Student: The target is the putative HTH-type transcriptional regulator YybR from Corynebacterium: MASAENHTNGTCPIAASLELLGEKWTLLILRDLYLGHTKFNEIEHSLGCPRNLLSTRLRKLTEAGILTKEEYKEQGSRTRAAYALTPKGHDLAPILEALQNWGIKHVPGTQQNPPVPHPPAKG

The starting nanobody, numbered sequentially along its chain, is: EVQLVESGGGLVQPGRSLTLSCAASGFDFSTSTMGWYRQAPGKQRELVAAILYSLTKYADSVKGRFTISRDNAKNSIYLQMNSLRPEDTALYYCAALEQVEPVSYYWGQGTQVTVSS

Co-folded model of the target and the binder:
């Protein structure tokens, strides 16, 4: 009998990527960052993500080198954080595009913001 | 040098349409986030619509009425604004956003849209 094969674990590139990306909200947070929502409150209001989860996800992405944290002052002098993508973080954008396209094609009830249908064609 | 040149603003009656255009140069257009922002008197500038590749996002107040599009061959983005309302009155800015560290925001001069009867 052939010997038992070695068990792969965290060395699979997809599995390793999922340790960073595979939690709920993470890819949606990245989408918002790509599309101009760089501040905590903007992302929270855009997604309806629970604040504790959003904080945890942003910290994990920052510790993984996907984001960097920048400080700014908000109205009333409270210091707040904004987030910037690193080159590593920007490289995930094509993955989000592929996921969107797959969802449009295969997941019932999804649609990107399509134009309103035009009048019916004649003949 | 980054240049963003908006056009297409004007005075229109409620319920009418406008198309804004923005021609871009001086950066890698096809891999950059592009967007439309607006600023009404006394308010902060707000995101109206953004696009990166085929990913799009809209402010809730304009969903279903406004459509952002891009033409990489012309280094241009567009904003089709249908069913305009007085609350859409604002100075509209084209923006290019390099989200890779360090984050850089580049702005056009703005084009005024005024919706009134």
């Amino acid at each position: 009998m052939a010997s038992a094969e070695n068990h792969t674990n965290g060395t699979c590139p997809i599995a390793a990527s999922l340790e960073l990306l595979g939690e709920k909200w993470t890819l949606l947070i990245l989408r918002d960052l790509y599309l101009g929502h760089t501040k905590f409150n903007e992302i929270e209001h855009s997604l309806g993500c629970p604040r504790n989860l959003l904080s945890t996800r942003l910290r994990k992405l920052t510790e993984a080198g996907i984001l960097t944290k920048e400080e700014y002052k908000e109205q009333g002098s409270r210091t707040r954080a904004a987030y910037a993508l690193t080159p590593k973080g920007h490289d995930l954008a094509p993955i989000l595009e592929a996921l969107q396209n797959w969802g449009i094609k295969h997941v019932p009830g999804t649609q990107q913001n399509p134009p309103v249908p035009h009048p019916p064609a004649k003949g | 040098e980054v240049q963003l040149v908006e056009s297409g603003g004007g005075l229109v009656q409620p319920g009418r349409s406008l198309t804004l255009s923005c021609a871009a140069s001086g950066f890698d257009f096809s891999t950059s986030t592009m967007g439309w922002y607006r600023q009404a008197p006394g308010k902060q500038r707000e995101l109206v619509a953004a696009i990166l590749y085929s990913l799009t996002k809209y402010a809730d107040s304009v969903k279903g009425r406004f459509t952002i599009s891009r033409d990489n061959a012309k280094n241009s983005i567009y904003l089709q604004m249908n069913s305009l309302r007085p609350e859409d009155t604002a100075l509209y800015y084209c923006a290019a956003l390099e989200q890779v560290e360090p984050v850089s925001y580049y702005w056009g001069q703005g084009t005024q849209v005024t919706v009134s009867s």

Tutor: All the structures and binding effects here are predicted by computation; none is measured.

Student: What do the binder edits I51V and L52E do in the first round?

Tutor: In CDR2, Ile51 grazes the target's Leu35 and Leu52 rests against its Tyr34. Predicted affinity falls sharply, and the start remains the parent. No reliable pose emerges. A charge beside an aromatic ring may be costly, but the two edits cannot be separated.

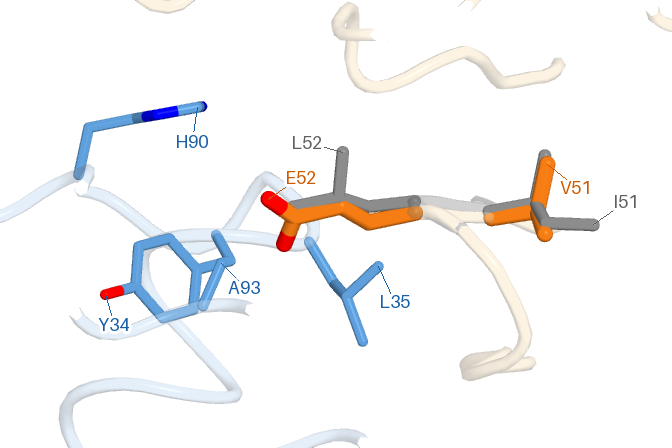
L52E and I51V are overlaid on the parent's pose near target Tyr34 and Leu35, with old side chains gray, new ones orange and target residues blue. In every panel, a dashed line is a polar contact in that particular model; the text counts only contacts that most of the models share.

Student: What about Y53R?

Tutor: Tyr53 of CDR2 lies against Ala93 in a target helix. The edit is predicted to boost binding and is carried forward. Arg53 touches target Ala93, Pro94 and Glu97, forming a salt bridge with the glutamate, while binder Thr56 gains a hydrogen bond to target Gln112. Arginine probably suits this spot because its long stem follows the helix and its tip meets an opposite charge.

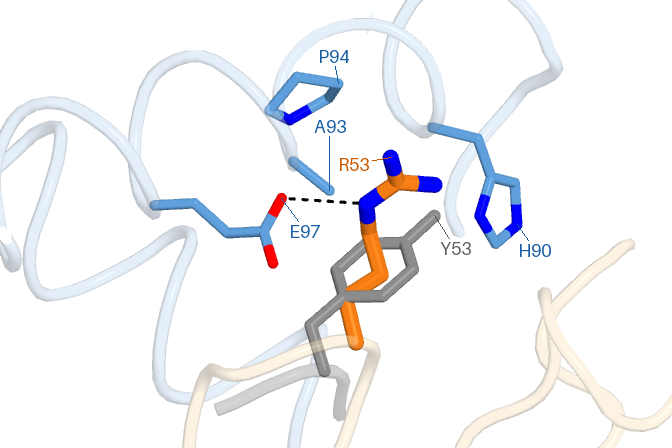
Y53R is shown with target Ala93, Pro94 and Glu97.

Student: How do K57R and Q99L fare together?

Tutor: Lys57 in CDR2 forms a salt bridge with target Asp32, hydrogen-bonds to Ser46 and touches Leu35 and His37, close to the like charge of Arg31. Gln99 in CDR3 leans on target Tyr34, hydrogen-bonds to the backbone of Leu33 and Tyr34, and pairs its own backbone with that of Leu85. Predicted affinity rises greatly, and both edits join the parent. Arg57 keeps the lysine's contacts, while Leu99 retains the Tyr34 packing and backbone pairing. A nonpolar side chain may suit that ring better, though this round alone credits neither edit.

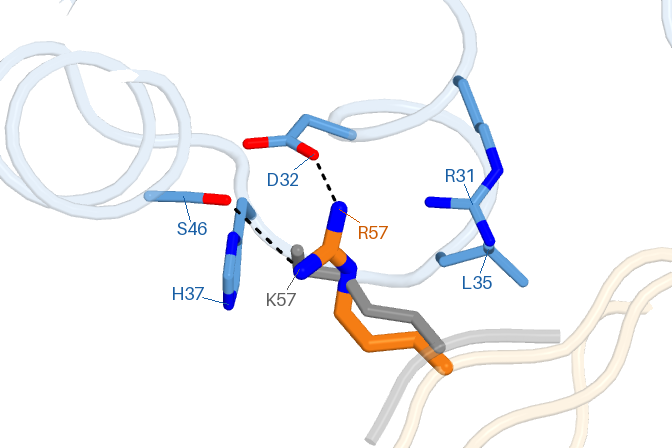
K57R is shown among target Arg31, Asp32, Leu35, His37 and Ser46.

Student: And S54T with L97E?

Tutor: Ser54 in CDR2 nestles against target Glu97 and hydrogen-bonds to it, with backbone hydrogen bonds to Glu97, Gln100 and Gln112 as well. Leu97 in CDR3 only brushes target Gly36. The pair is predicted to diminish binding severely and is dropped. There is no dependable pose to inspect; either crowding by threonine's extra methyl or the new charge could be responsible.

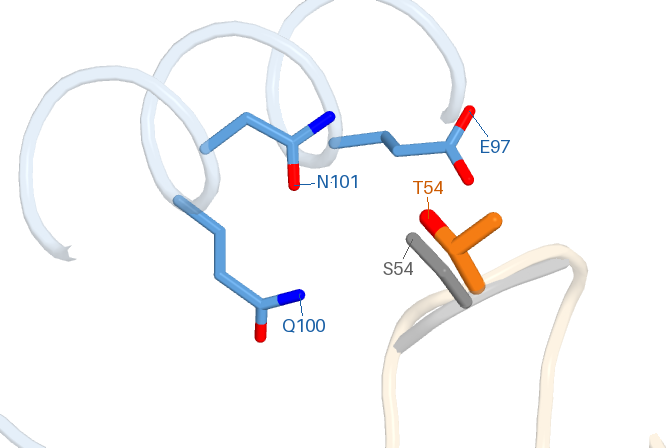
S54T is overlaid on the parent's pose beside target Glu97, Gln100 and Asn101.

Student: What happens with V100T and P102R?

Tutor: In CDR3, Val100 sits against target Pro87 and His90, and Pro102 just reaches target Glu70. Predicted affinity stays about level, so the parent stands. Thr100 keeps only Pro87, and Arg102 skims Glu70 and Ala84 without a salt bridge. Binder Val103 gains contact with target Thr38, while binder Thr31 loses its hydrogen bond to His90, so gains and losses may cancel.

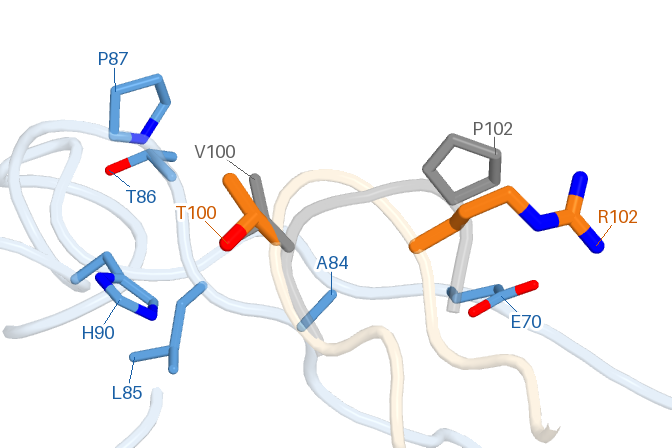
V100T and P102R appear with target Glu70, Ala84, Pro87 and His90.

Student: What does P102S do?

Tutor: Pro102 has just that faint contact with target Glu70. Predicted affinity rises, making this variant the parent. Ser102 only grazes target Glu70 and Ala84, but its neighbors settle in, Glu101 against target Pro87 and Val103 against target Thr38. Removing proline's rigid ring may let the loop fit better, a benefit perhaps offset in the earlier pair containing Arg102.

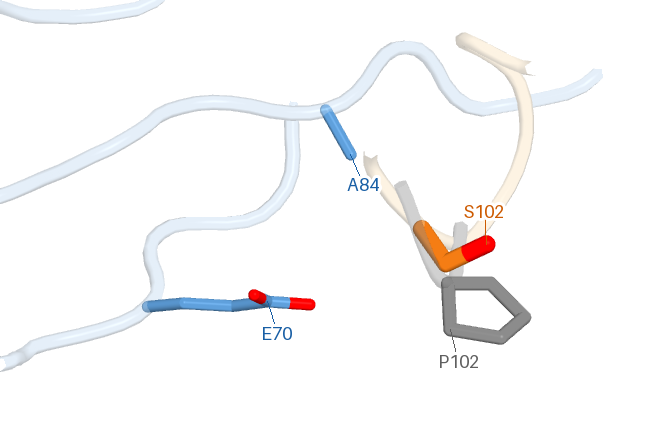
P102S is shown near target Glu70 and Ala84.

Student: How about L52W?

Tutor: Leu52 rests on target Tyr34. Tryptophan is predicted to diminish binding greatly, so leucine stays. Trp52 reaches both Tyr34 and Ala93, but binder Arg53 loses its packing against target Ala93 and Pro94, and binder Thr31 its bond to His90. The large ring probably displaces its neighbors from the helix.

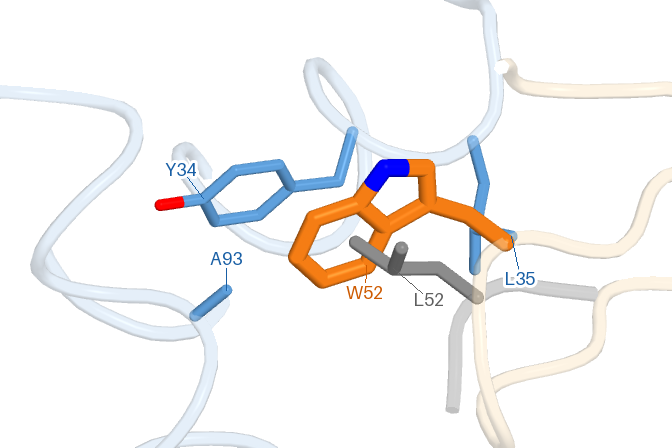
L52W appears beside target Tyr34, Leu35 and Ala93.

Student: What comes of E101G?

Tutor: Glu101 in CDR3 shares a backbone hydrogen bond with target Leu85 and touches Pro87. Predicted binding is essentially unchanged, and the edit is not kept. Gly101 loses the Pro87 contact but preserves the bond, suggesting that the backbone matters most here.

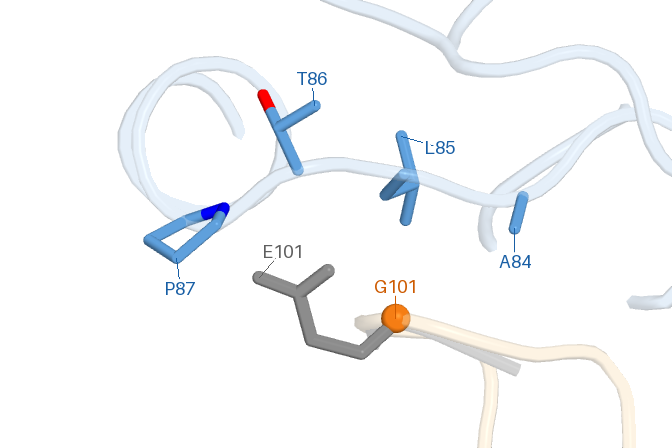
E101G is shown with target Leu85 and Pro87.

Student: And Y58T?

Tutor: Tyr58 in CDR2 lies against Asn113 in a target loop. Predicted affinity holds about steady, and the parent is retained. Thr58 has no lasting target contact, binder Lys63 leaves target Val116, and binder Glu101 leaves target Pro87. These contacts seem to contribute little.

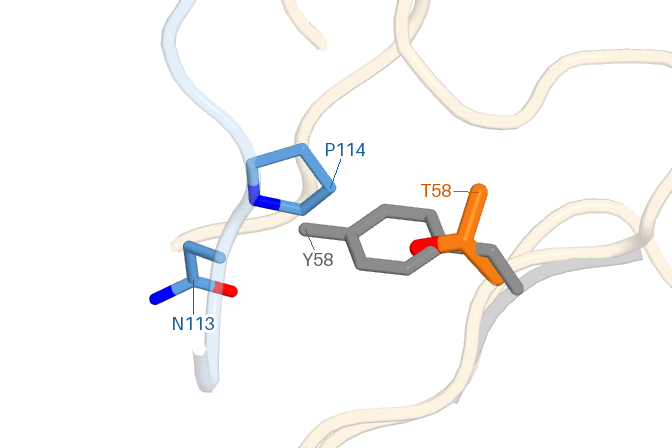
Y58T appears near target Asn113 and Pro114.

Student: What about L52Y combined with Y58Q?

Tutor: Leu52 contacts target Tyr34, and Tyr58 target Asn113. Predicted affinity falls, so neither edit is kept. Tyr52 holds on to Tyr34, adds Ala93 and His90, and hydrogen-bonds to the histidine, while Gln58 merely brushes Asn113 and Pro114. However, binder Thr31 loses its His90 bond, Arg53 its Pro94 contact and Ser54 its packing against Glu97. Since position 58 tolerates threonine, bulk at 52 is the likelier cause, echoing tryptophan.

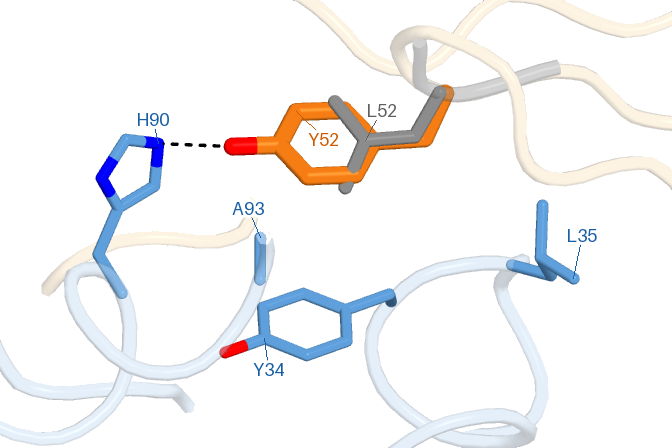
L52Y is shown with target Tyr34, His90 and Ala93.

Student: How does the round with Y58F and Y105Q go?

Tutor: Tyr58 touches target Asn113, and Tyr105 in CDR3 lightly meets target Gly36. Together the edits are predicted to diminish binding, and they are set aside. Neither new residue keeps a stable target contact. Losing Asn113 is tolerated with Thr58, so suspicion leans toward position 105, though its scant contact does not explain the drop.

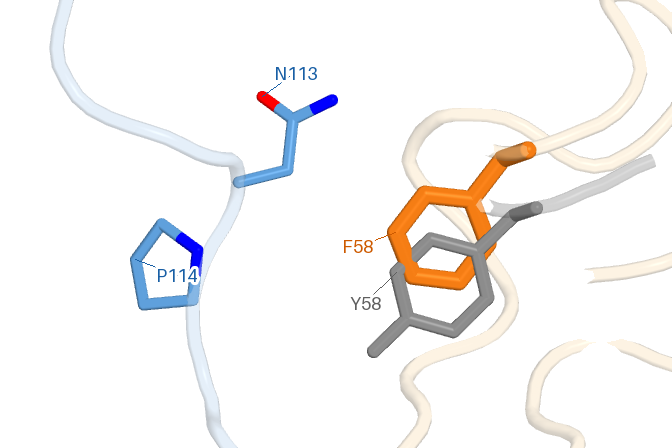
Y58F appears beside target Asn113 and Pro114.

Student: And Y58I by itself?

Tutor: This again replaces the tyrosine lying on target Asn113. Predicted affinity hardly moves, and the parent stays. Ile58 keeps that contact and binder Thr56 gains a hydrogen bond to Asn113, while framework Lys63 loses target Val116. An aromatic ring appears unnecessary at 58.

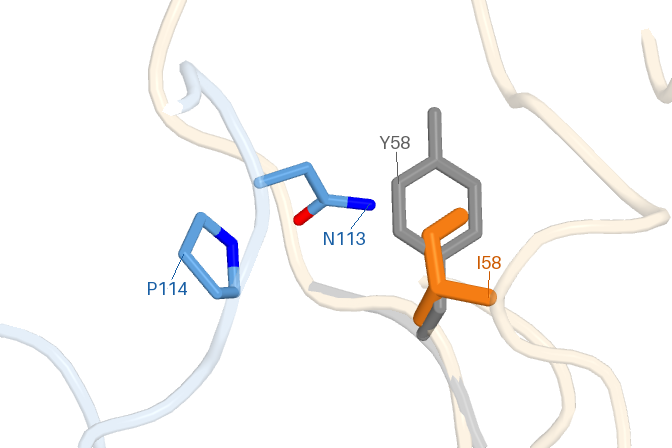
Y58I is shown with target Asn113 and Pro114.

Student: What does T31S do?

Tutor: Thr31 in CDR1 hydrogen-bonds through its backbone to target His90. The edit leaves predicted binding much the same and is not adopted. Ser31 makes the same bond, which presumably has no need of threonine's methyl group.

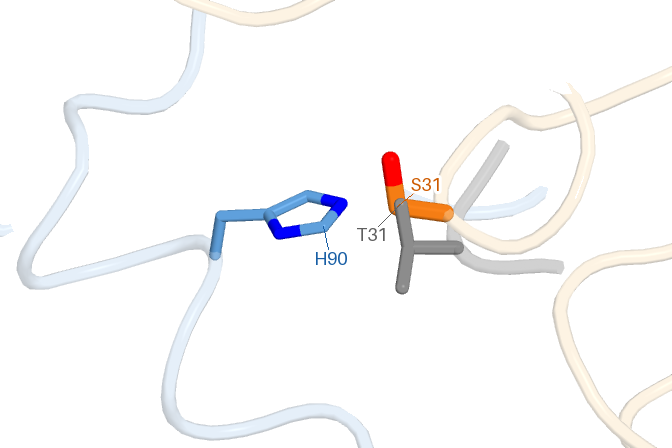
T31S appears next to target His90.

Student: What about V103A?

Tutor: Val103 in CDR3 fits against target Thr38 and Ala84. With alanine, predicted affinity falls, so valine remains. Ala103 scarcely reaches Ala84 and loses Thr38, and binder Glu101 comes off target Pro87. A lone methyl is probably too small to cover this patch.

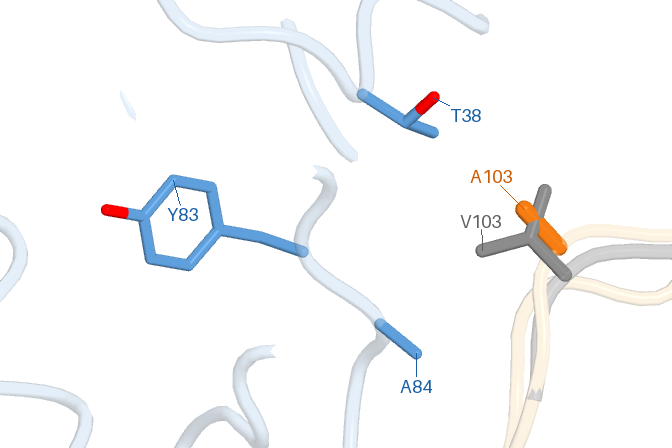
V103A is shown with target Thr38, Tyr83 and Ala84.

Student: And V100F?

Tutor: Val100 lies against target Pro87 and His90. Phenylalanine is predicted to diminish binding and is not carried forward. Phe100 touches the same two residues, while binder Glu101 loses Pro87. That loss is tolerated in other rounds, so the contacts leave the result unexplained; the ring may simply fit awkwardly.

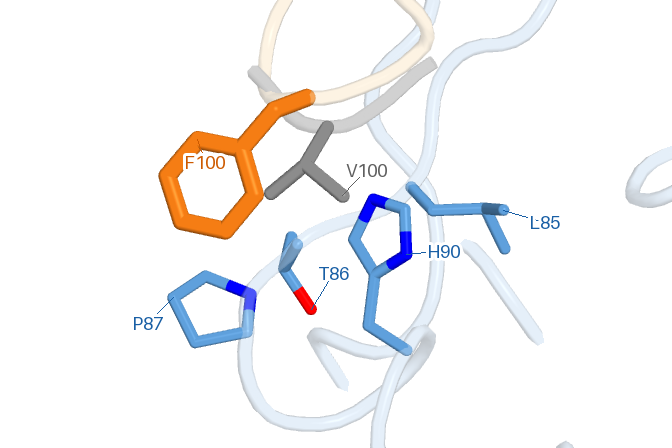
V100F appears beside target Pro87 and His90.

Student: What follows from L55R with L99F?

Tutor: Leu55 in CDR2 sits among target Leu35, Leu96, Glu97 and Gln100. The binder's Leu99 touches target Tyr34 and pairs backbones with Leu85. Predicted affinity falls steeply, and the parent is unchanged. The variant cannot be placed with confidence. A charge among leucines, an oversized ring beside Tyr34, or both could account for it.

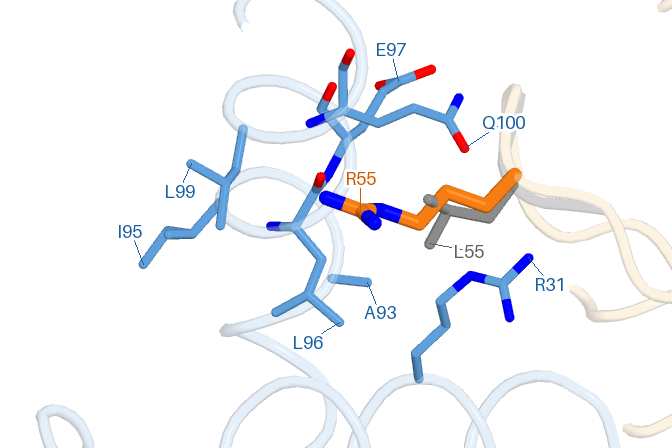
L55R is overlaid on the parent's pose near target Leu96, Glu97 and Gln100.

Student: What happens with R57K, which restores the starting residue?

Tutor: Arg57 bridges to target Asp32, bonds to Ser46 and touches Leu35 and His37, near Arg31. Predicted affinity is about the same, and arginine stays. Lys57 keeps all these contacts and also lies against Asp32, so either positive side chain seems to serve. That points to Q99L as the main source of the earlier pair's gain.

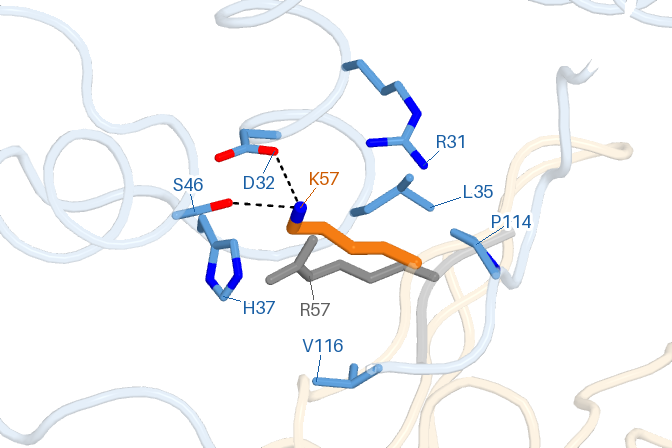
R57K is shown among target Arg31, Asp32, Leu35, His37 and Ser46.

Student: How do L55I and L97T fare?

Tutor: Leu55 contacts target Leu35, Leu96, Glu97 and Gln100, while binder Leu97 skims target Gly36. The pair is predicted to diminish binding greatly and is discarded. Ile55 keeps Leu96 and Glu97 and picks up target Arg31, but loses Leu35 and Gln100. Thr97 makes no persistent contact, and binder Lys63 loses target Val116. Isoleucine's branching may fit poorly, or Leu97 may support CDR3's shape; neither edit is tested alone.

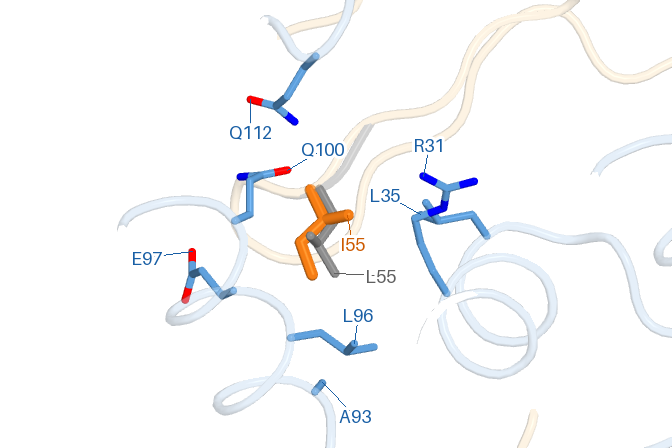
L55I appears with target Arg31, Leu35, Leu96, Glu97 and Gln100.

Student: Which design comes out best overall?

Tutor: The one carrying Y53R, K57R, Q99L and P102S, with a confidently modelled interface and predicted binding far stronger than the start's: EVQLVESGGGLVQPGRSLTLSCAASGFDFSTSTMGWYRQAPGKQRELVAAILRSLTRYADSVKGRFTISRDNAKNSIYLQMNSLRPEDTALYYCAALELVESVSYYWGQGTQVTVSS

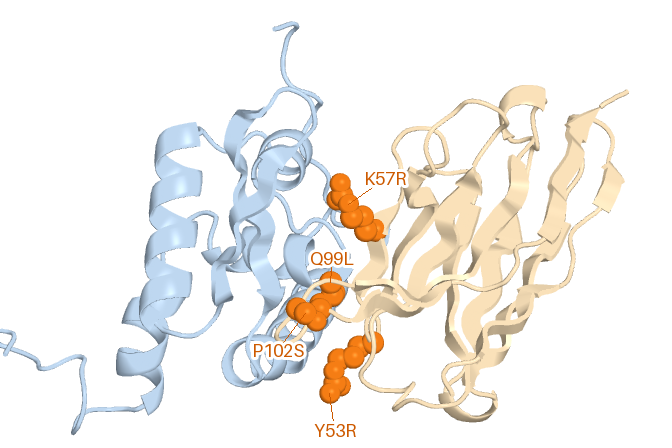
The whole final complex shows the target in pale blue and the binder in pale orange, with side chains that differ from the start as orange spheres.

Student: So what does this target want from a binder?

Tutor: In CDR2, the predictions favor positive charges facing the target's acids: arginine at 53 for Glu97, and arginine or lysine at 57 for Asp32. They favor leucine at 52 against target Tyr34. Ser54, bonded to the target helix, and Leu55, between target Leu35 and Leu96, also look worth keeping, as does binder Leu97, though that evidence comes only from paired edits.

In CDR3, they favor medium-sized nonpolar side chains: Leu99 on target Tyr34, Val100 on Pro87 and His90, and Val103 on Thr38 and Ala84. Serine is preferred to proline at 102. Binder positions 31 and 101 seem to act through their backbones, and 58 accepts threonine or isoleucine.

The predictions argue against large rings at 52 and 100 and against shrinking 103 to alanine. Less certainly, they disfavor new charges at 52, 55 or 97 and replacing Tyr105. An added contact is best judged alongside what it costs the neighboring residues.